Researcher: The target is a Roadblock/LAMTOR2 domain-containing protein from Desulfurobacterium: MKEVLKNLAEESKEIKALAIVDEEGLIIAEYSKPNLNFDIEEMASLIITPALRLSEAFTDVNKEENLEEMVAFLTDNIVILYKLAYETYLVAVLEKTPLYGKARFIVKKNLVTLRETL

The starting nanobody, numbered sequentially, is: EVQLVESGGGVVQPGGSLRLSCAASGSTFSILVSAWYRQAPGKQRELVALIFESGFIISADSVKGRFTISRVNAKDTVYLQMNSLRPEDTALYYCYMRVEISGEKRQYWGQGTLVTVSS

The two are predicted to dock like this:
């Protein structure tokens, strides 16, 4: 699991850190590149709570409408949350750059592999 | 409030086995998630195994096939059966639980039990 995250992070310079977390932000696995000015566990905890509330709001109205991806554009980072499986989520922290779409594509295309390694 | 008490740590030779136990006690609660984490000297704490309320299990690759997490709901106890122990399994092992008390989710950690694998 950690090795899969490491390989994924190394596919793109723009990927700073990856974490698989539960619905409370508890780290299941993580990989962070060196010399970051943030803690991936803290980042995951900050995005998971609003993401779950947003997902519940839509699911309460329509059970077929579930959150699959949430993106936050911050001053220095782009933080993305993906639903994986069961009560698990992938959090990706990306470099703030016009080319973030390439990094997002790389993360998204690897979601199937990540789900299979759970 | 809930308290977690780990037991079963100790010194064992390579290839040996140990069974860790973590018993939860306190107010009326239901267990949502149980897990074992470990931390070796100079390393970050890592997940060993986790069991969700549904019974779905996640285990670290380094312990798959050797360690088994299980629970006995009637005893509010989670176990870690550790077989084929290696020196690299030497660490402080922590129990983690997420519980529901009166509609609120709470998270608890044990104080840890030491496992030493050496000749």

Modeller: All structures and binding outcomes here come from computational prediction, not measurement.

Researcher: Estimate whether L50F, F56Y and I58D, all in the binder's CDR2, improve, impair or maintain binding.

Modeller: They likely impair it. In the baseline, Leu50 grazes the target's Leu26 and Ile28, Phe56 rests against its Tyr86, and Ile58 against its Ile28. The variant has no reliable placement. A charge beside greasy Ile28 could be costly, but the changes can't be separated.

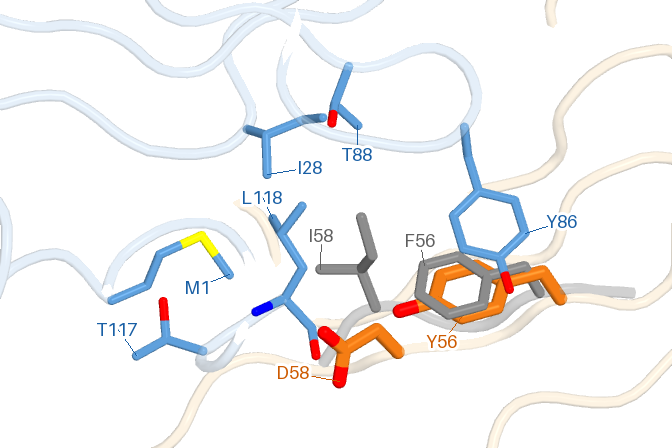
I58D and F56Y overlaid on the baseline pose near target Ile28 and Tyr86, with old side chains gray, new ones orange and target residues blue. Here and below, any dashes link polar atoms that lie close in one sampled model; some don't hold up in repeat predictions, and the text doesn't count them.

Researcher: Is the F56Y and R98D variant a stronger binder than the baseline, or a weaker one?

Modeller: A weaker one, by prediction, with its position uncertain. Arg98, in CDR3, forms salt bridges with the target's Asp22, Glu23 and Glu87. Aspartate would plausibly be repelled there, though the hydroxyl added at 56 may also matter.

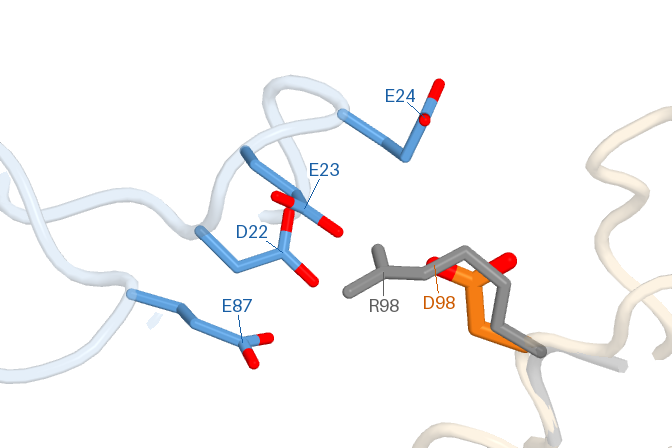
R98D overlaid on the baseline pose, with target Asp22, Glu23, Glu24 and Glu87.

Researcher: If we introduced I58T and K105Q, should we expect improvement?

Modeller: No, expect a decline, and no dependable pose. Threonine offers the target's Ile28 less nonpolar surface, while glutamine can't reproduce the salt bridge from CDR3's Lys105 to target Glu23. Either could contribute.

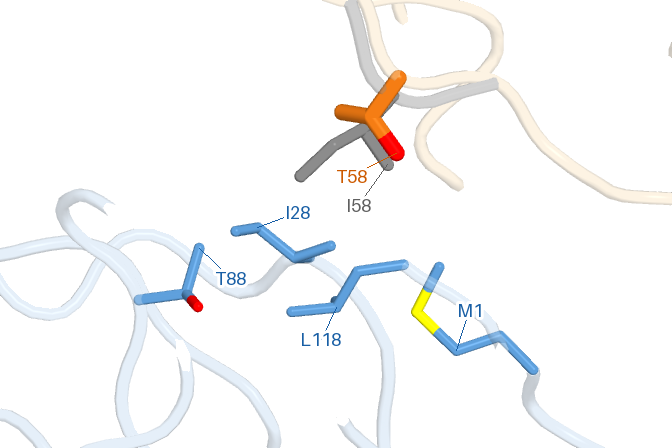
I58T overlaid on the baseline pose, with target Met1, Ile28, Thr88 and Leu118.

Researcher: Relative to the baseline, would F56H and Y96F raise or lower binding?

Modeller: Raise it, most likely, so both carry forward. His56 still lies against the target's Tyr86, and CDR3's Phe96, minus the hydroxyl, still meets its Leu26. The binder's Phe52 loses its packing with target Thr88. Both changes keep a flat ring, but the contacts don't explain the gain.

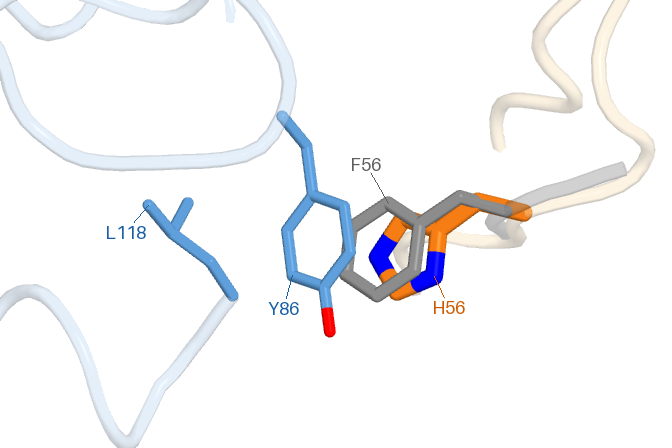
F56H beside target Tyr86 and Leu118.

Researcher: Do I58L and S59T hurt binding?

Modeller: Yes, badly, in the prediction, which finds no convincing arrangement. In the new baseline, Ile58 nestles against the target's Met1, Ile28 and Leu118, while neighbouring Ser59 just brushes Met1. Leucine is as greasy as isoleucine, so its different branching, or threonine's extra methyl, may be responsible.

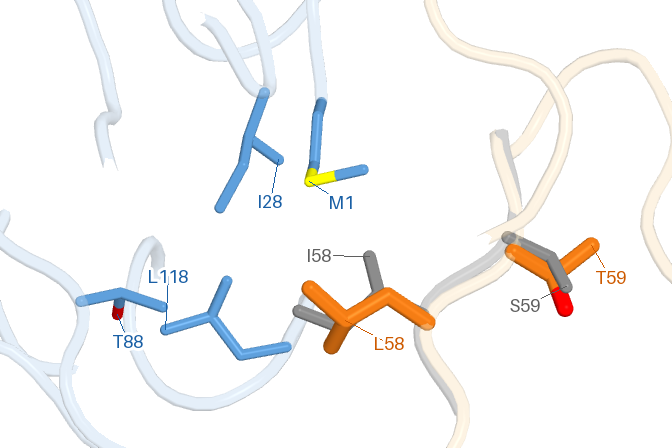
I58L and S59T overlaid on the baseline pose near target Met1, Ile28 and Leu118.

Researcher: Which direction does binding move with F52W and R98N?

Modeller: Sharply downward, as modelled, with no settled pose. CDR2's Phe52 only skims the target's Asp22, Tyr86 and Thr88, and tryptophan adds bulk there. Arg98 now pairs with target Asp22 and leans on Glu24, and asparagine lacks both its charge and its reach.

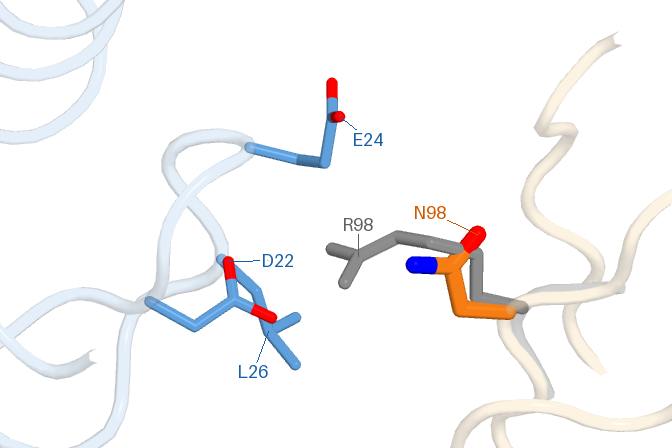
R98N overlaid on the baseline pose, with target Asp22, Glu24 and Leu26.

Researcher: What is your estimate for I58P with S59F?

Modeller: They likely impair binding severely, and the placement is unreliable. Proline restricts the backbone where Ile58 meets the target's nonpolar patch, and phenylalanine puts a large ring where serine hardly reached target Met1. Either might disturb the fit.

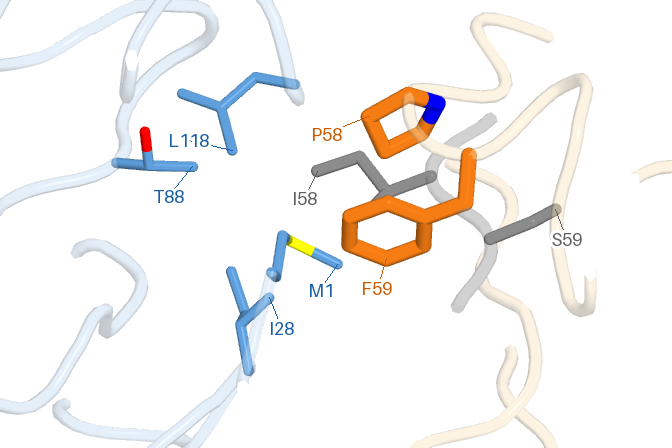
I58P and S59F overlaid on the baseline pose near target Met1, Ile28 and Leu118.

Researcher: Do I58S and R98N make a stronger binder or a weaker one?

Modeller: A far weaker one is predicted, with no trustworthy pose. Small, polar serine would cover little of the target's Met1, Ile28 and Leu118, and neutral asparagine can't form a salt bridge with its Asp22.

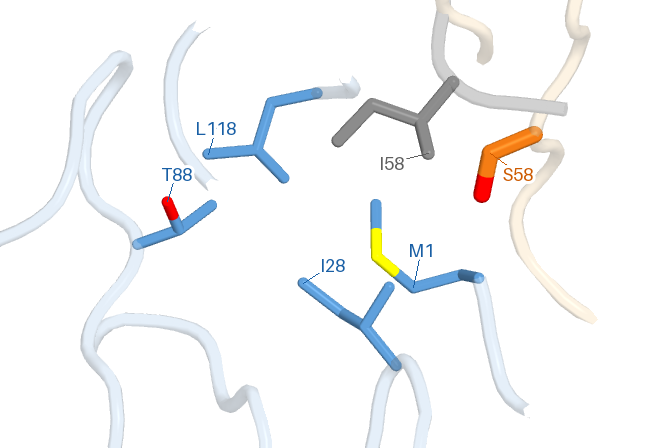
I58S with target Met1, Ile28, Thr88 and Leu118.

Researcher: Should we expect improvement from I58L, F96L and R98H?

Modeller: No, expect a steep decline and an unresolved complex. The changes reshape the side chain facing target Ile28, remove the ring against Leu26, and offer Asp22 a short, mostly neutral histidine. Their shares of the loss are unknown.

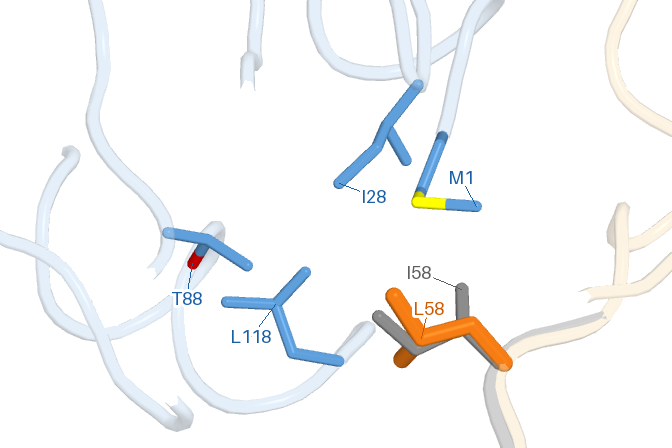
I58L overlaid on the baseline pose, with target Met1, Ile28, Thr88 and Leu118.

Researcher: Would R98E alone raise or lower binding?

Modeller: Lower it greatly, most likely, leaving no credible pose. This isolates position 98. Glutamate puts a negative charge where arginine met the target's Asp22 and Glu24, so attraction probably becomes repulsion. Every earlier replacement here also gave up the firm positive charge.

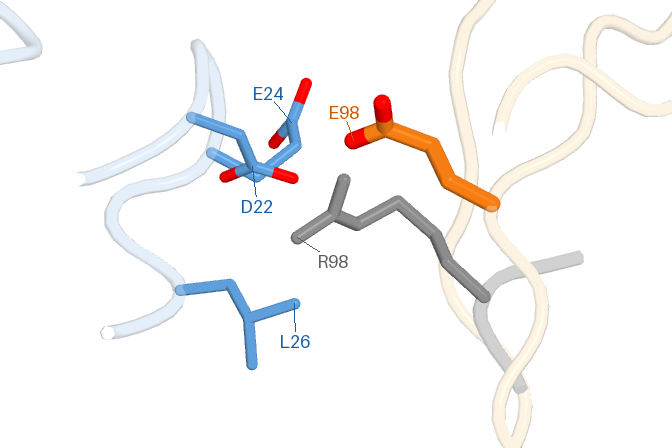
R98E with target Asp22, Glu24 and Leu26.

Researcher: Do I58M, F96Y and R98A hurt binding?

Modeller: Yes, a heavy loss is predicted, and the binder's position is unclear. Alanine can't bridge to target Asp22, and methionine is floppier than isoleucine against Ile28. Tyr96 met target Leu26 in the starting design, making it a less obvious suspect.

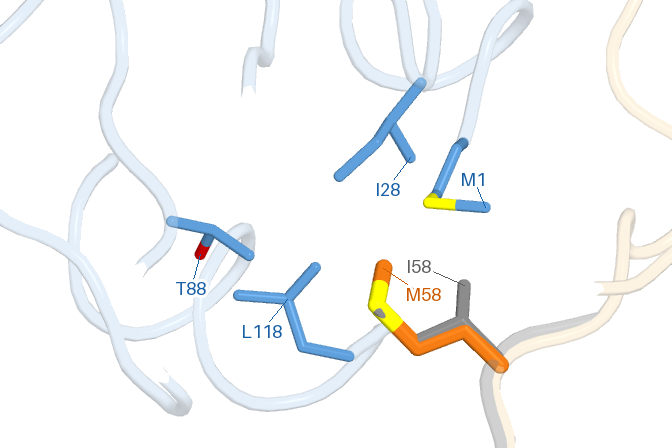
I58M overlaid on the baseline pose, with target Met1, Ile28, Thr88 and Leu118.

Researcher: Which way does binding move with I58H, S59I and K105R?

Modeller: Far downward in the prediction, without a clear pose. Arginine keeps the charge that Lys105 presents to the target's Glu23 and Glu24. I therefore suspect the polar ring at 58 or the added bulk at 59, both near target Met1, though neither is isolated.

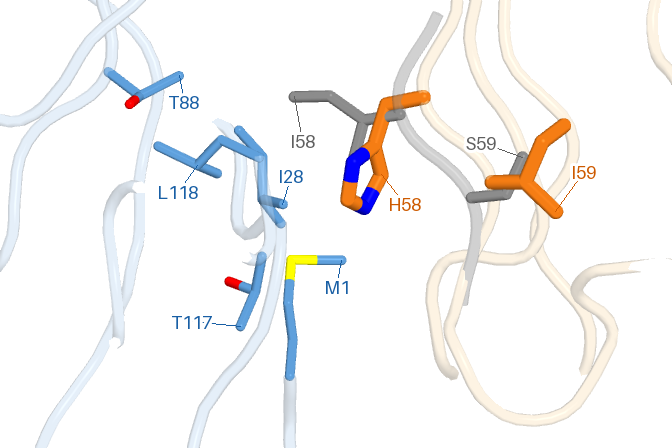
I58H and S59I overlaid on the baseline pose near target Met1, Ile28 and Leu118.

Researcher: Estimate the effect of L50D and F52L.

Modeller: They likely impair binding greatly, with no reliable placement. Both original residues touch the target only lightly. Still, aspartate brings a charge near its nonpolar Leu26 and Ile28, which could be costly, while leucine removes a ring near its Tyr86.

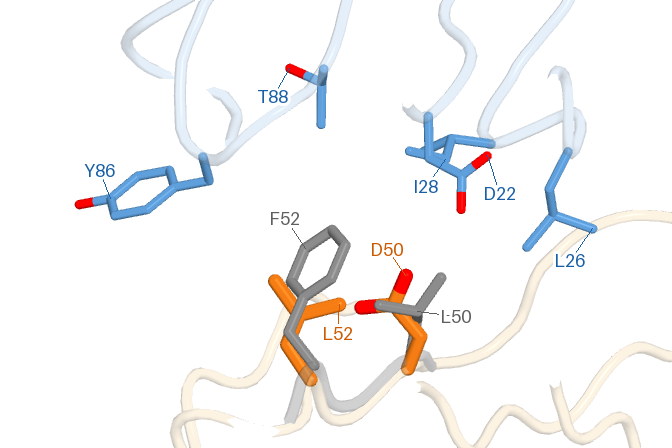
F52L and L50D overlaid on the baseline pose near target Leu26, Ile28 and Tyr86.

Researcher: Is the V33I, H56Q and I58Y variant stronger or weaker?

Modeller: Much weaker, as computed, and its pose is doubtful. CDR1's Val33 grazes the target's Asp22 and Leu26, and isoleucine enlarges it. Glutamine removes the ring facing target Tyr86, while tyrosine may crowd the patch around Ile28.

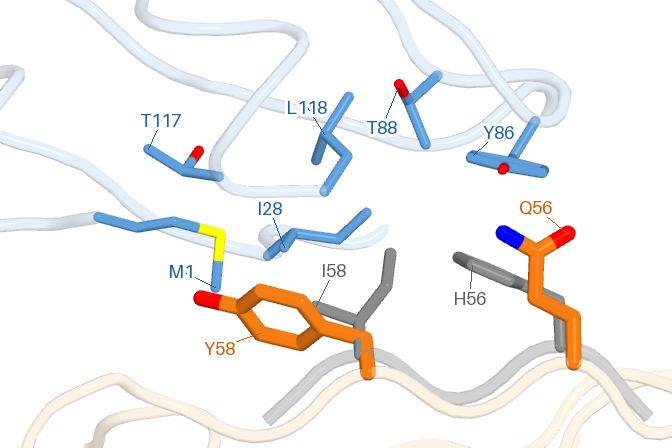
I58Y and H56Q overlaid on the baseline pose near target Ile28, Tyr86 and Leu118.

Researcher: If we introduced L50I, should we expect improvement?

Modeller: Yes, improvement is expected, and it joins the baseline. Leucine brushed the target's Leu26 and Ile28, whereas isoleucine brushes only Leu26, and the binder's Ile58 stops packing against Ile28. Those contacts don't account for the gain. Perhaps a beta-branched side chain better suits the binder's own strand.

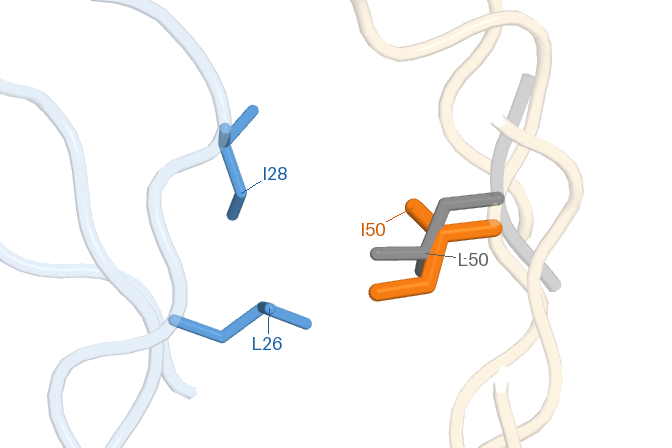
L50I beside target Leu26 and Ile28.

Researcher: Would E53D in CDR2, with E100L and S102G in CDR3, raise or lower binding?

Modeller: Raise it, most likely, and all three are kept. None holds a steady target contact before or after, so any effect is presumably indirect. Losing Glu100's negative charge may suit an acidic target surface, or the loops may settle differently.

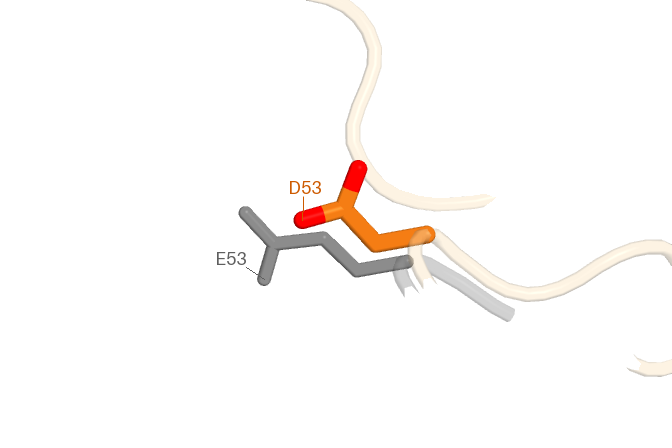
E53D, with no target residue close enough to draw.

Researcher: Does H56M hurt binding?

Modeller: Yes, it is predicted to hurt greatly. Methionine still packs against the target's Tyr86, so simply touching it isn't enough. Histidine's rigid, flat ring may fit there better than a flexible chain.

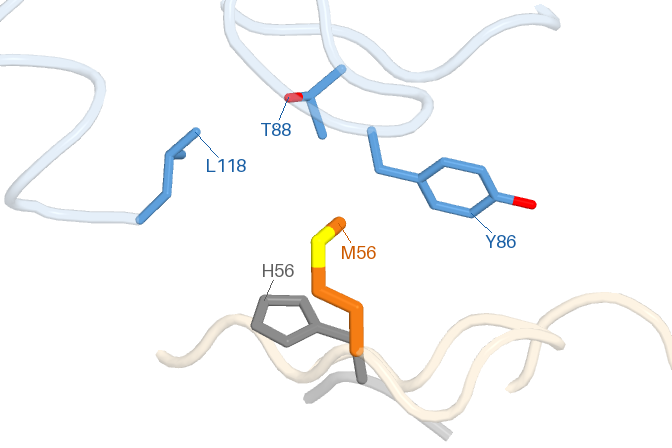
H56M with target Tyr86, Thr88 and Leu118.

Researcher: Which direction does binding move with F52L, plus E104R and R106H in CDR3?

Modeller: Upward, by prediction, so these carry forward. Phe52 skimmed the target's Asp22, Ile28, Glu87 and Thr88, while Leu52 skims its Tyr86, Glu87 and Thr88. Positions 104 and 106 have no steady contact either way. The binder's Ser54 gains hydrogen bonds to target Glu87, perhaps outweighing a new like-charge approach between binder Asp53 and target Glu23. No single change earns the credit, but F52L's presence here casts suspicion on L50D in their earlier pairing.

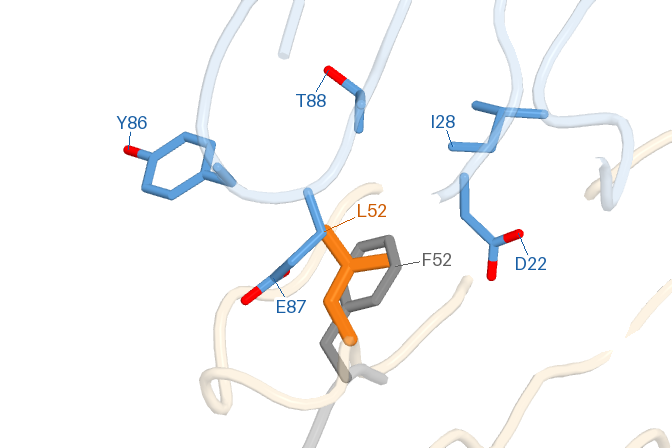
F52L with target Asp22, Ile28, Tyr86, Glu87 and Thr88.

Researcher: Which design is best overall?

Modeller: This last baseline, with a confidently modelled interface and far better predicted binding than the start: EVQLVESGGGVVQPGGSLRLSCAASGSTFSILVSAWYRQAPGKQRELVAIILDSGHIISADSVKGRFTISRVNAKDTVYLQMNSLRPEDTALYYCFMRVLIGGRKHQYWGQGTLVTVSS

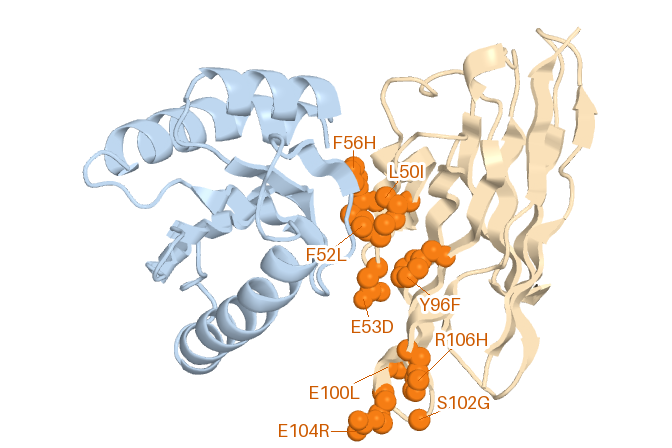
The final complex, with the target pale blue, the binder pale orange and the changed side chains as orange spheres.

Researcher: What does this target want from a binder?

Modeller: The predictions favor nonpolar cover for its Leu26 and Ile28. The binder's Tyr37, Phe96 and Trp109 gather on Leu26, and its Leu47 and Ile58 meet Ile28, with Ile58 also reaching Met1 and Leu118. Isoleucine is preferred to leucine at binder position 50, and a ring, here His56, seems to suit target Tyr86.

They also favor positive side chains at the acidic loop, with Arg98 pairing with target Asp22 and Lys105 with Glu24. Hydrogen bonds complete the interface, from the binder's Ser54 to Glu87, and from its Tyr37 and Asp61 to the backbones of Ile27 and Met1.

The clearest things to avoid are glutamate at 98 and methionine at 56, and probably a charge at 50. Replacing Ile58 also looks risky: every such variant is predicted to bind worse, though each carries other changes too.